Engineer: A lone aspartate sits beside a run of hydrophobic residues at this site on a pyridoxamine 5'-phosphate oxidase N-terminal domain-containing protein from Pseudomonadota.

The target sequence is: MSEINQQEFDELTNRYRKLIASQRTLLLSTASANGAPNISYAPFVRDGTGLYYIYVSELASHTVDLLNNPKASIMFIYPESESHNLFARERAVLNCSVEEIIRDTETYTQQIQALQEKFGKVVSLLSTLPDFHLFALRQESGRYVAGFGQAFIIDVDNDSLKR

The starting design, a 78-residue minibinder, is: SREEIDEELLSLLRKFLEAGYKNNAVKARKYLEELIEIAEEYKFEDFIFFSGLFEEILEKVTKKLAKKKGVTEEEVLQ

Predicted structure:
């Protein structure tokens, strides 16, 4: 990685954070117990410690995958129409471990409320269905690409970039 | 008003889910169609965003009922 000054580095870290903050859904990669891949998307909220939360139905194959194989990769990427260079689209990819959050816990109640605030009253009605599952996705590693030749390892513990 | 339309959409969603739990595919389809139409007309993004899930529920209910009655899914929805 070529050396850049501190001001440029801080601006790139802010761009990484803005990319994620600007999105209402994440692209989601899961796999069955036998390794069959799935790609999908889900609405999410993020807590103050940096965990991502998704609320998904057993009707979706990604839910079954996560129940049987609690690993995921997630991606945030701006639309193609907004990209200056399609060979170097600005994006972040995070590899996550996954934990189901059990109903009737403080975390469950807090994150369902956060989802309702972000997505509306429909979430409260969906939460009465027993086949919906709340998953916490913990970022374990990742990469951010700002543009051509500008790739960085994500500092997952500080929600920032590594030099 | 936004509040009145929001209440109507929640009522339709509740009726759709109730019909689904009772395996009443005809009523479930009716309520889902009404819900989506109103949500699209008034641009209620939360209901539109979740409409794909609601259609998957209807498909599952329809398949279950068709299997139970020994008929096609098309026949169930008549």
């Amino acid at each position: 990685m070529s050396e850049i000054n501190q001001q440029e580095f801080d601006e790139l870290t802010n761009r990484y954070r803005k990319l994620i903050a600007s999105q209402r859904t994440l692209l989601l990669s899961t796999a069955s117990a036998n390794g069959a891949p799935n790609i999908s998307y889900a609405p999410f909220v993020r807590d103050g410690t940096g965990l991502y939360y998704i609320y998904v139905s057993e009707l979706a194959s990604h839910t079954v995958d996560l129940l049987n194989n609690p690993k995921a990769s997630i991606m945030f990427i701006y639309p193609e129409s907004e990209s200056h260079n399609l060979f170097a689209r600005e994006r972040a990819v995070l590899n996550c471990s996954v934990e189901e959050i059990i109903r009737d816990t403080e975390t469950y109640t807090q994150q369902i409320q956060a989802l309702q605030e972000k997505f509306g009253k429909v979430v409260s009605l969906l939460s009465t269905l027993p086949d919906f599952h709340l998953f916490a996705l913990r970022q374990e590693s990742g990469r951010y690409v700002a543009g051509f030749g500008q790739a960085f390892i994500i500092d997952v513990d500080n929600d920032s970039l590594k030099r | 008003s936004r509040e009145e339309i929001d209440e109507e959409l929640l009522s339709l969603l509740r009726k759709f889910l109730e019909a689904g739990y009772k395996n009443n595919a005809v009523k479930a389809r009716k309520y889902l169609e009404e819900l989506i139409e109103i949500a699209e007309e008034y641009k209620f993004e939360d209901f539109i965003f979740f409409s794909g899930l609601f259609e998957e529920i209807l498909e599952k209910v329809t398949k279950k009922l068709a299997k139970k009655k020994g008929v096609t899914e098309e026949e169930v929805l008549q």

Analyst: All structures and outcomes here are computed, not measured. Each candidate is made from and compared with the baseline, the best design so far.

Engineer: In binder helix 3, Asp46 rests against target Gly120 and Val122. Is the Asp46→Gly variant a stronger binder?

Analyst: Yes, it is predicted to be far stronger, and becomes the baseline. Gly46 only grazes target Phe119 and Val122. Binder Tyr21 gains a hydrogen bond to target Asp131, while binder Phe49 leaves target Pro43. Removing a charged side chain from a tight, nonpolar spot probably helps the helix settle.

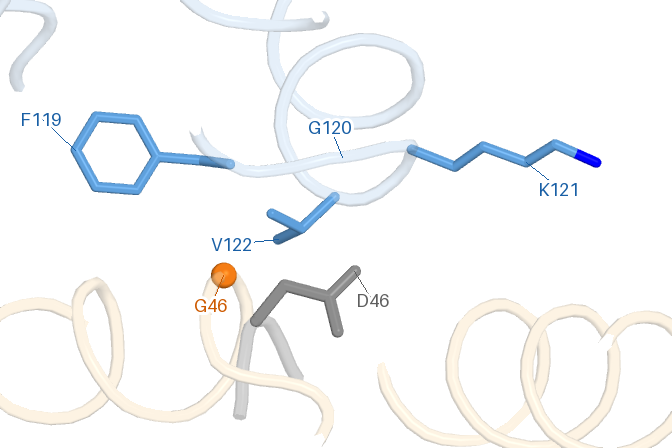
Asp46→Gly near target Phe119 and Val122, with the old side chain gray, the new residue orange and target residues blue. These views use one predicted model apiece and draw its polar contacts as dashes; the discussion ignores those that don't recur across predictions.

Engineer: Gly46→Ala adds a methyl at that light contact with target Phe119 and Val122. What is the expected affinity change?

Analyst: A large decrease, so glycine stays. Ala46 presses against target Phe119. Since an uncharged side chain also fares poorly, space seems to be the constraint.

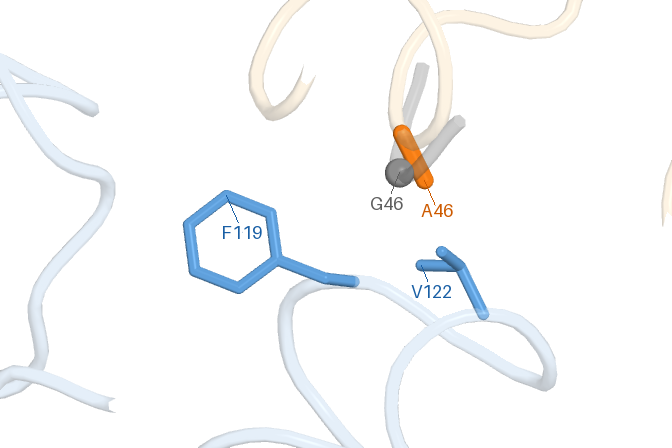
Gly46→Ala beside target Phe119 and Val122.

Engineer: Binder Leu10 lies against target Lys121 and Leu125, and binder Ser51 brushes target Tyr41. Would you expect Leu10→Met with Ser51→Phe to destabilise the complex?

Analyst: Yes, it is likely much destabilised, and neither is kept. Both new residues retain the old contacts, which leaves the drop unexplained and the blame unassigned.

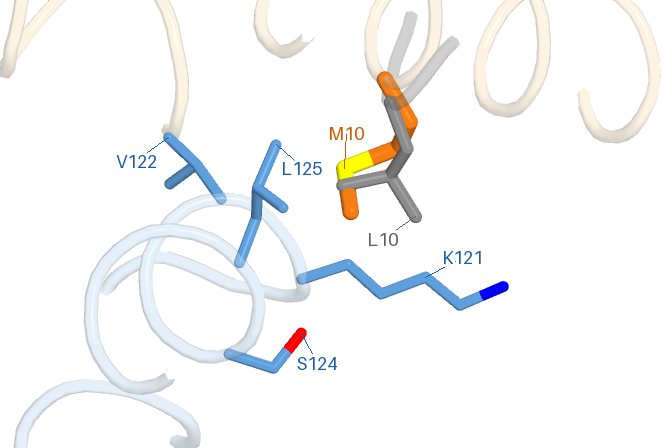
Leu10→Met near target Lys121 and Leu125.

Engineer: In binder helix 1, Asp6 forms a salt bridge with target Lys121, and Leu17 meets target Leu129. Does Asp6→Glu with Leu17→Phe improve binding?

Analyst: Yes, a predicted improvement, and both enter the baseline. Glu6 touches target Lys121 without the salt bridge, while Phe17 reaches target Leu126, Leu129 and Phe132. The ring plausibly fills this hydrophobic patch better, though the substitutions are not separated.

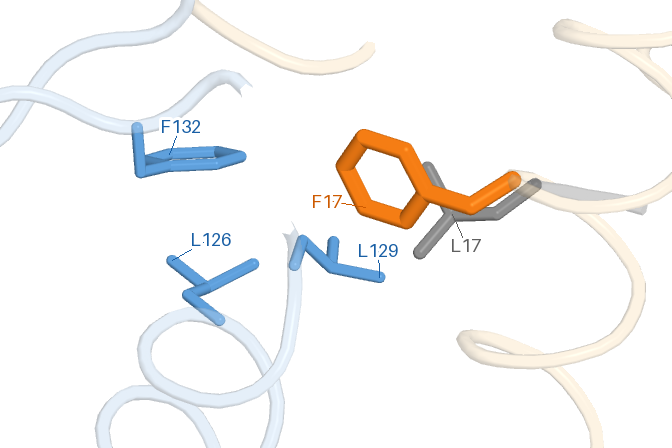
Leu17→Phe among target Leu126, Leu129 and Phe132.

Engineer: With Glu6 on target Lys121 and Phe17 in that patch, is Glu6→Tyr with Phe17→Leu likely to strengthen binding?

Analyst: No, it is predicted to weaken it greatly, so the baseline holds. Tyr6 hydrogen-bonds to the backbone of target Lys121 and Val122, and binder Lys60 to that of target Glu58, but Leu17 scarcely reaches target Leu126 and Leu129. The added bonds may not compensate for the lost aromatic packing.

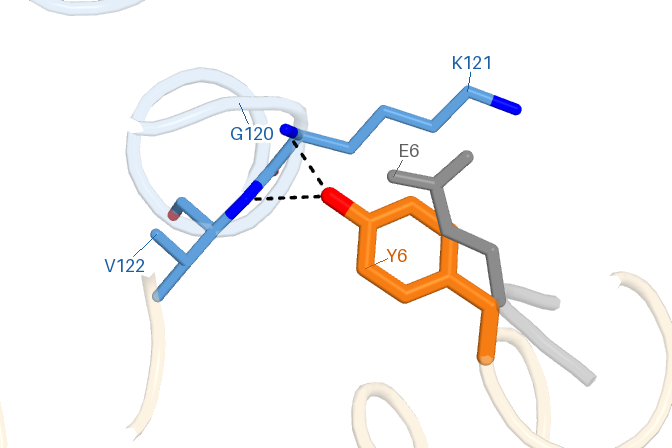
Glu6→Tyr near target Lys121 and Val122.

Engineer: In binder helix 3, Glu56 leans on target Ala60. Is the Glu56→Asp variant a stronger binder?

Analyst: Yes, stronger in the prediction, and it is carried forward. Asp56 skims target Ser40 and His62. Binder Phe17 and Tyr21 gain contact with target Leu59 as binder Lys60 loses it, and binder Glu7 loses a salt bridge to target Lys121. The shorter side chain may let helix 1 approach the target's Leu59 loop.

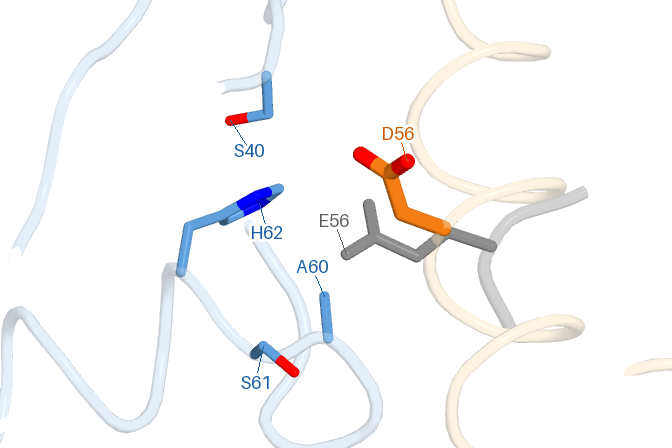
Glu56→Asp near target Ser40, Ala60 and His62.

Engineer: Binder Phe54 covers target Val122 and Leu126. What affinity change is expected for Phe54→Ile?

Analyst: A large decrease, so phenylalanine stays. Ile54 has no lasting target contact, although binder Phe49 picks up target Thr25. Isoleucine is hydrophobic too, but apparently lacks the reach.

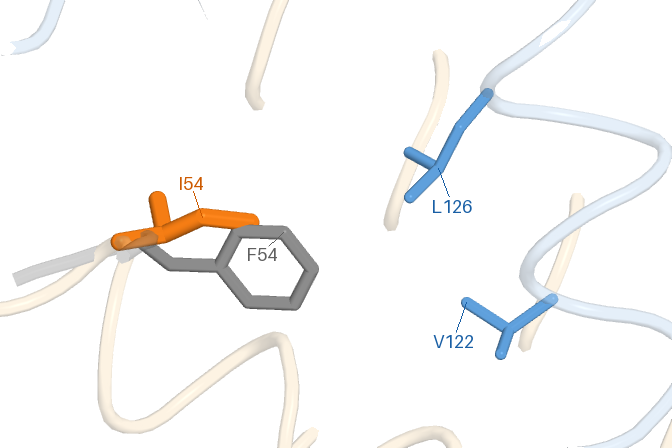
Phe54→Ile beside target Val122 and Leu126.

Engineer: Binder Gly46 grazes target Phe119 and Val122, binder Phe49 lies on target Arg24 and Phe119, and binder Ser51 brushes target Tyr41. Would Gly46→Ser, Phe49→Trp and Ser51→Tyr together destabilise the complex?

Analyst: Yes, that is the prediction, and none is kept. Ser46 and Trp49 hold similar contacts, while Tyr51 makes no steady one. Binder Glu45 loses its salt bridge to target Arg24, and binder Glu6 and Phe54 part from target Lys121 and Leu126, respectively. Crowding at position 46 would fit the alanine result, but any of the three could contribute.

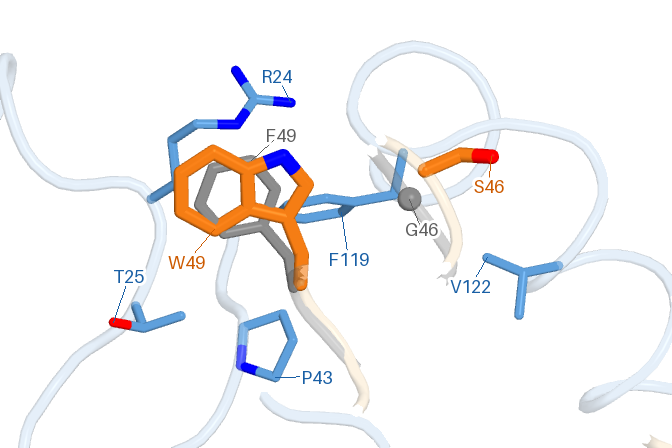
Phe49→Trp and Gly46→Ser near target Arg24, Phe119 and Val122.

Engineer: Binder Arg14 touches target Leu125, while binder Tyr21 rests on target Leu59 and hydrogen-bonds to target Asp131. Does Arg14→Tyr with Tyr21→Met improve binding?

Analyst: No, a large predicted regression, so the baseline stands. Tyr14 still meets target Leu125, but Met21 loses its hold on the target. Binder Lys60 gains contacts with target Glu58 and Leu59. Losing the ring and hydroxyl of Tyr21 is the likelier cause, though it is not isolated.

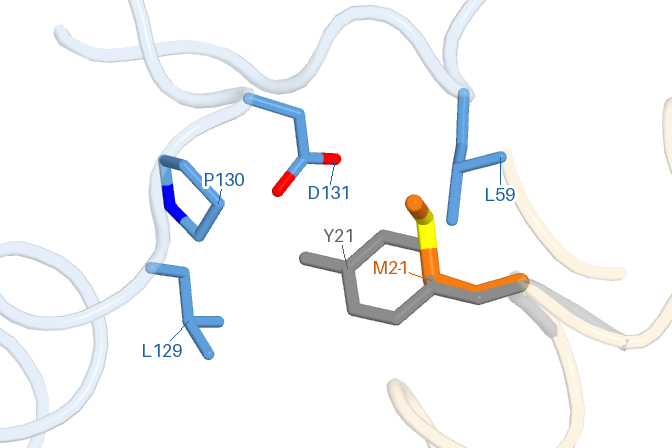
Tyr21→Met near target Leu59 and Asp131.

Engineer: Phe49→Ala removes a binder ring lying on target Arg24 and Phe119. Is it likely to strengthen binding?

Analyst: No, it is predicted to be neutral, and the baseline keeps Phe49. Ala49 still touches target Phe119, while the salt bridge from binder Glu45 to target Arg24 disappears. Neither the ring nor that bridge seems essential.

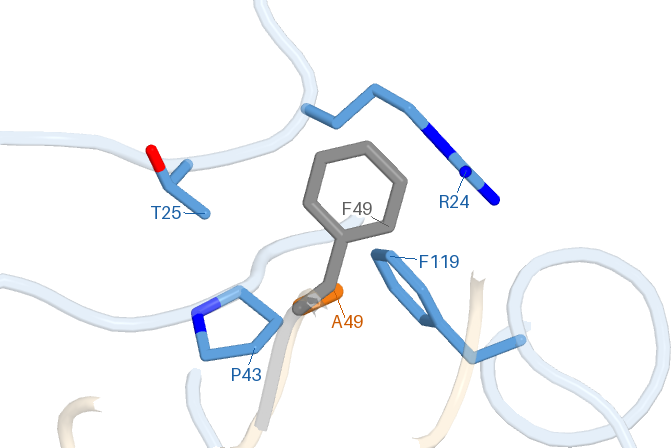
Phe49→Ala near target Arg24 and Phe119.

Engineer: Binder Gly52 only just reaches target Tyr41. Is the Gly52→Trp variant a stronger binder?

Analyst: No, it is modelled as weaker and is set aside. Trp52 lies against target Ser40 and Tyr41, and binder Phe49 gains target Thr25. Added contacts do not explain a loss; perhaps the bulk disturbs the seating of helix 3.

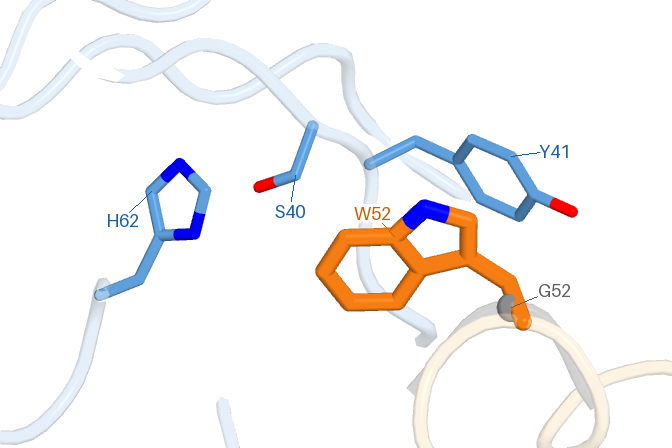
Gly52→Trp near target Ser40, Tyr41 and His62.

Engineer: Tyr21→Arg replaces the binder ring touching target Leu59 and Asp131 with a positive charge. What is the expected affinity change?

Analyst: A decrease, so tyrosine stays. Arg21 forms a salt bridge with target Asp131 but gives up the packing, even as binder Ile57 and Lys60 gain target Ser57 and Leu59, respectively. Charge pairing apparently cannot replace a ring that both packs and hydrogen-bonds.

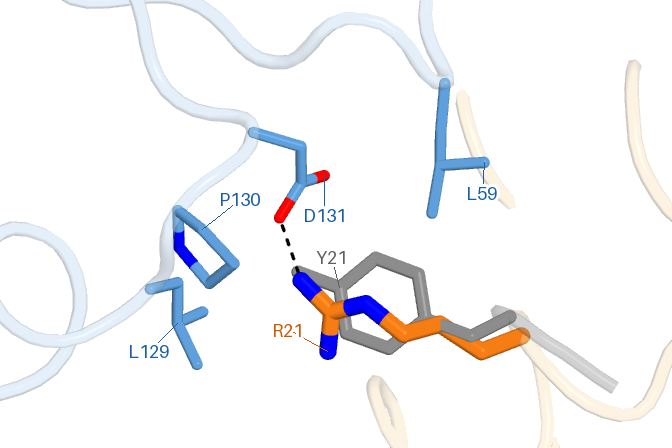
Tyr21→Arg near target Leu59 and Asp131.

Engineer: Binder Gly20 grazes target Leu59, binder Glu59 has no steady contact, and binder Lys60 touches target Ala60. Would Gly20→Leu, Glu59→Ala and Lys60→Asn destabilise the complex?

Analyst: No, it is likely stabilised, and all three join the baseline. Leu20 rests on target Leu59, Asn60 hydrogen-bonds to that residue's backbone, and Ala59 stays clear. Binder Val61 also reaches target Leu59, and binder Ile57 gains target Ser57. Enclosing the loop leucine may explain the gain, but no single substitution can take credit.

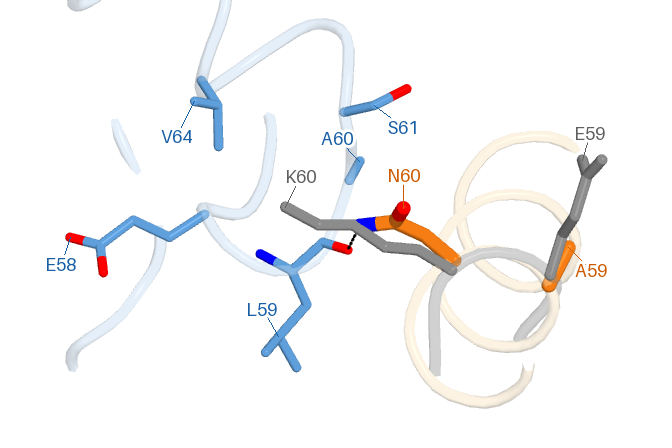
Lys60→Asn and Glu59→Ala near target Glu58, Leu59 and Ala60.

Engineer: Binder Leu20 now sits on target Leu59. Does Leu20→Met improve binding?

Analyst: No, predicted binding is neither better nor worse, and leucine stays. Met20 only brushes target Leu59, and binder Phe17 loses contact with it, suggesting some tolerance for looser packing here.

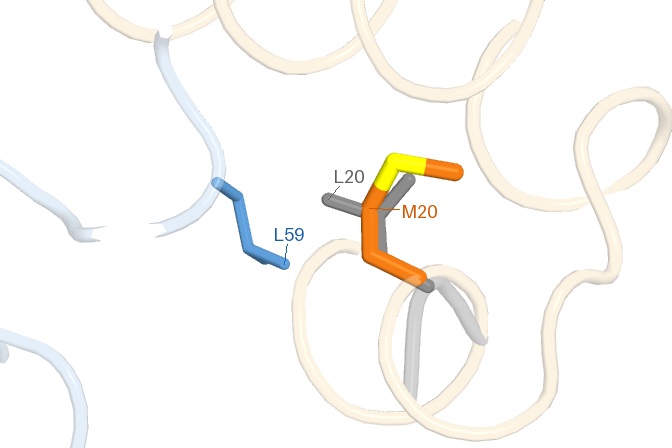
Leu20→Met beside target Leu59.

Engineer: On this baseline, binder Gly52 still skims target Tyr41. Is Gly52→Trp likely to strengthen binding here?

Analyst: No, it is again predicted to weaken it, so glycine remains. Trp52 meets target Tyr41 and binder Asp56 gains hydrogen bonds to target Ser61, but binder Phe17 leaves target Leu59. A loss in both backgrounds suggests that tryptophan fits poorly here.

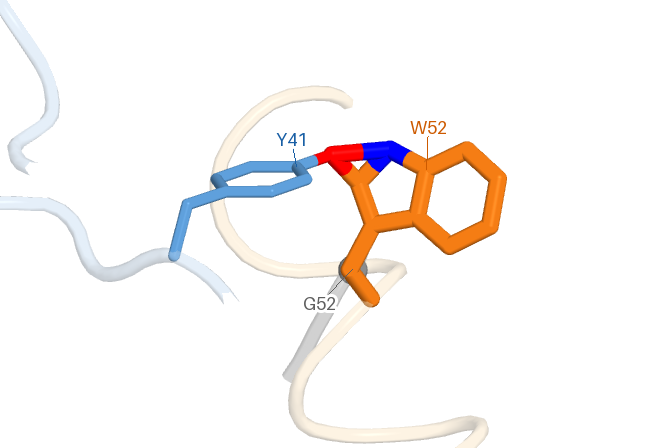
Gly52→Trp beside target Tyr41.

Engineer: Binder Leu13 and Arg14 lie on target Leu125, and binder Ile57 on target Ser57, Leu59 and Ala60. Is a candidate with Leu13→Phe, Arg14→Val and Ile57→Val a stronger binder?

Analyst: No, it is predicted to be far weaker and is dropped. Phe13 spreads over target Leu125, Leu126 and Leu129, Val14 keeps target Leu125, and Val57 loses target Ser57. Binder Phe17 and Phe54 lose target Leu126 and Val122, respectively. The new ring may displace the established ones, though either valine could also matter.

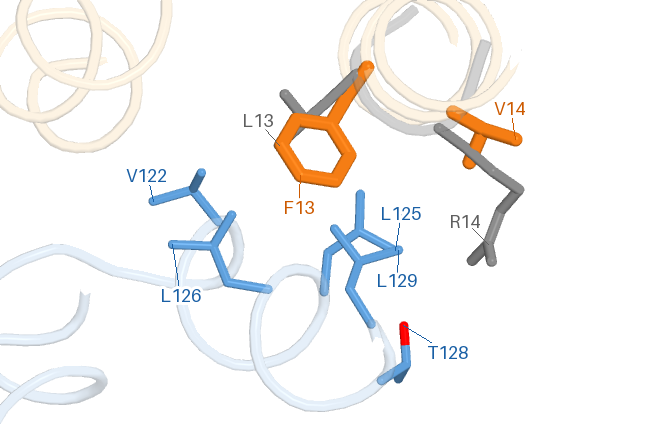
Leu13→Phe and Arg14→Val near target Leu125, Leu126 and Leu129.

Engineer: Binder Glu6 rests against target Lys121. What affinity change is expected for Glu6→Gln?

Analyst: None to speak of, so the baseline is unchanged. Gln6 makes the same contact, suggesting that the negative charge contributes little.

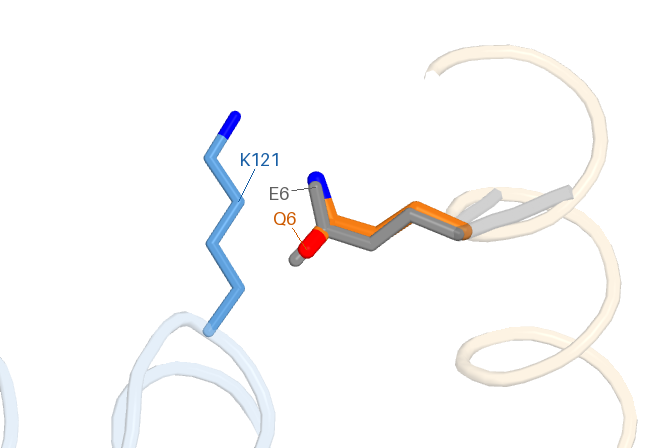
Glu6→Gln beside target Lys121.

Engineer: Binder Leu13 touches target Leu125. Would you expect Leu13→Lys to destabilise the complex?

Analyst: Yes, it is likely much destabilised, so leucine stays. Lys13 hydrogen-bonds to the backbone of target Val122 and Ser124 and lies against target Val122 and Leu126. Binder Tyr21 gains target Leu129, but binder Leu10 and Arg14 lose target Leu125, and binder Phe17 loses target Leu59. A charge in this nonpolar patch probably disrupts the packing of helix 1.

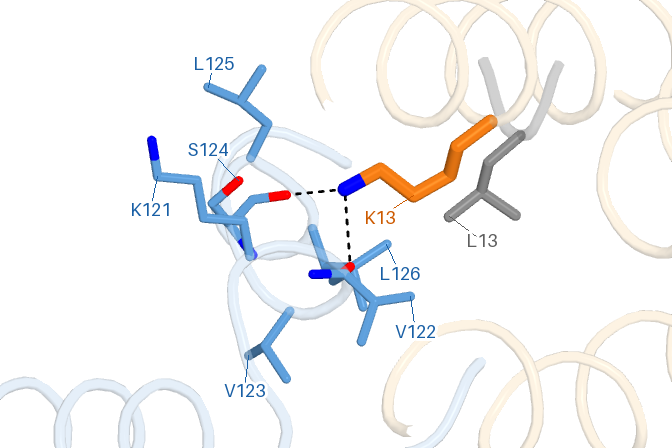
Leu13→Lys near target Val122, Ser124, Leu125 and Leu126.

Engineer: Which design is best overall?

Analyst: The one carrying Asp6→Glu, Leu17→Phe, Gly20→Leu, Asp46→Gly, Glu56→Asp, Glu59→Ala and Lys60→Asn. It is predicted to bind far better than the start, with a confidently modelled interface.

Its sequence is: SREEIEEELLSLLRKFFEALYKNNAVKARKYLEELIEIAEEYKFEGFIFFSGLFEDILANVTKKLAKKKGVTEEEVLQ

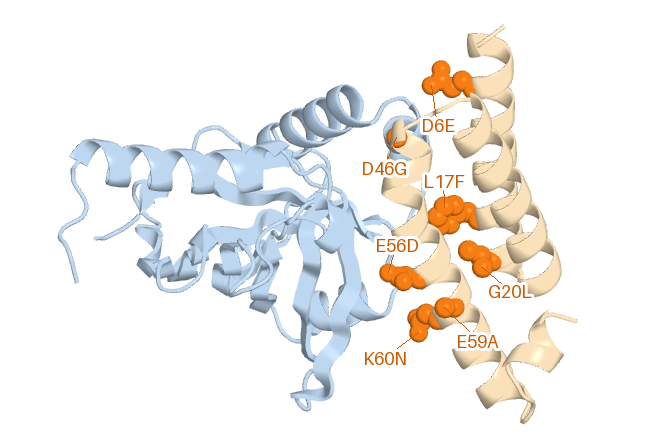
The whole final complex, with the target pale blue, the binder pale orange and side chains that differ from the start as orange spheres.

Engineer: What does this target want from a binder?

Analyst: The predictions favor hydrophobic cover for target Val122, Leu125, Leu126 and Leu129, supplied by binder Leu13, Phe17 and Phe54, with Leu10 and the unvaried Phe50 alongside. They favor tyrosine at binder position 21, linking target Leu59 and Asp131. Binder Leu20, Ile57 and Val61 surround that leucine while Asn60 bonds to its backbone, though their separate contributions are uncertain.

Along binder helix 3, they favor glycine at 46 and the shorter acid at 56, while 49 tolerates alanine. They disfavor tryptophan at 52, lysine at 13 and losing the rings at 21 or 54. An extra hydrogen bond or salt bridge does not appear to repay lost hydrophobic packing.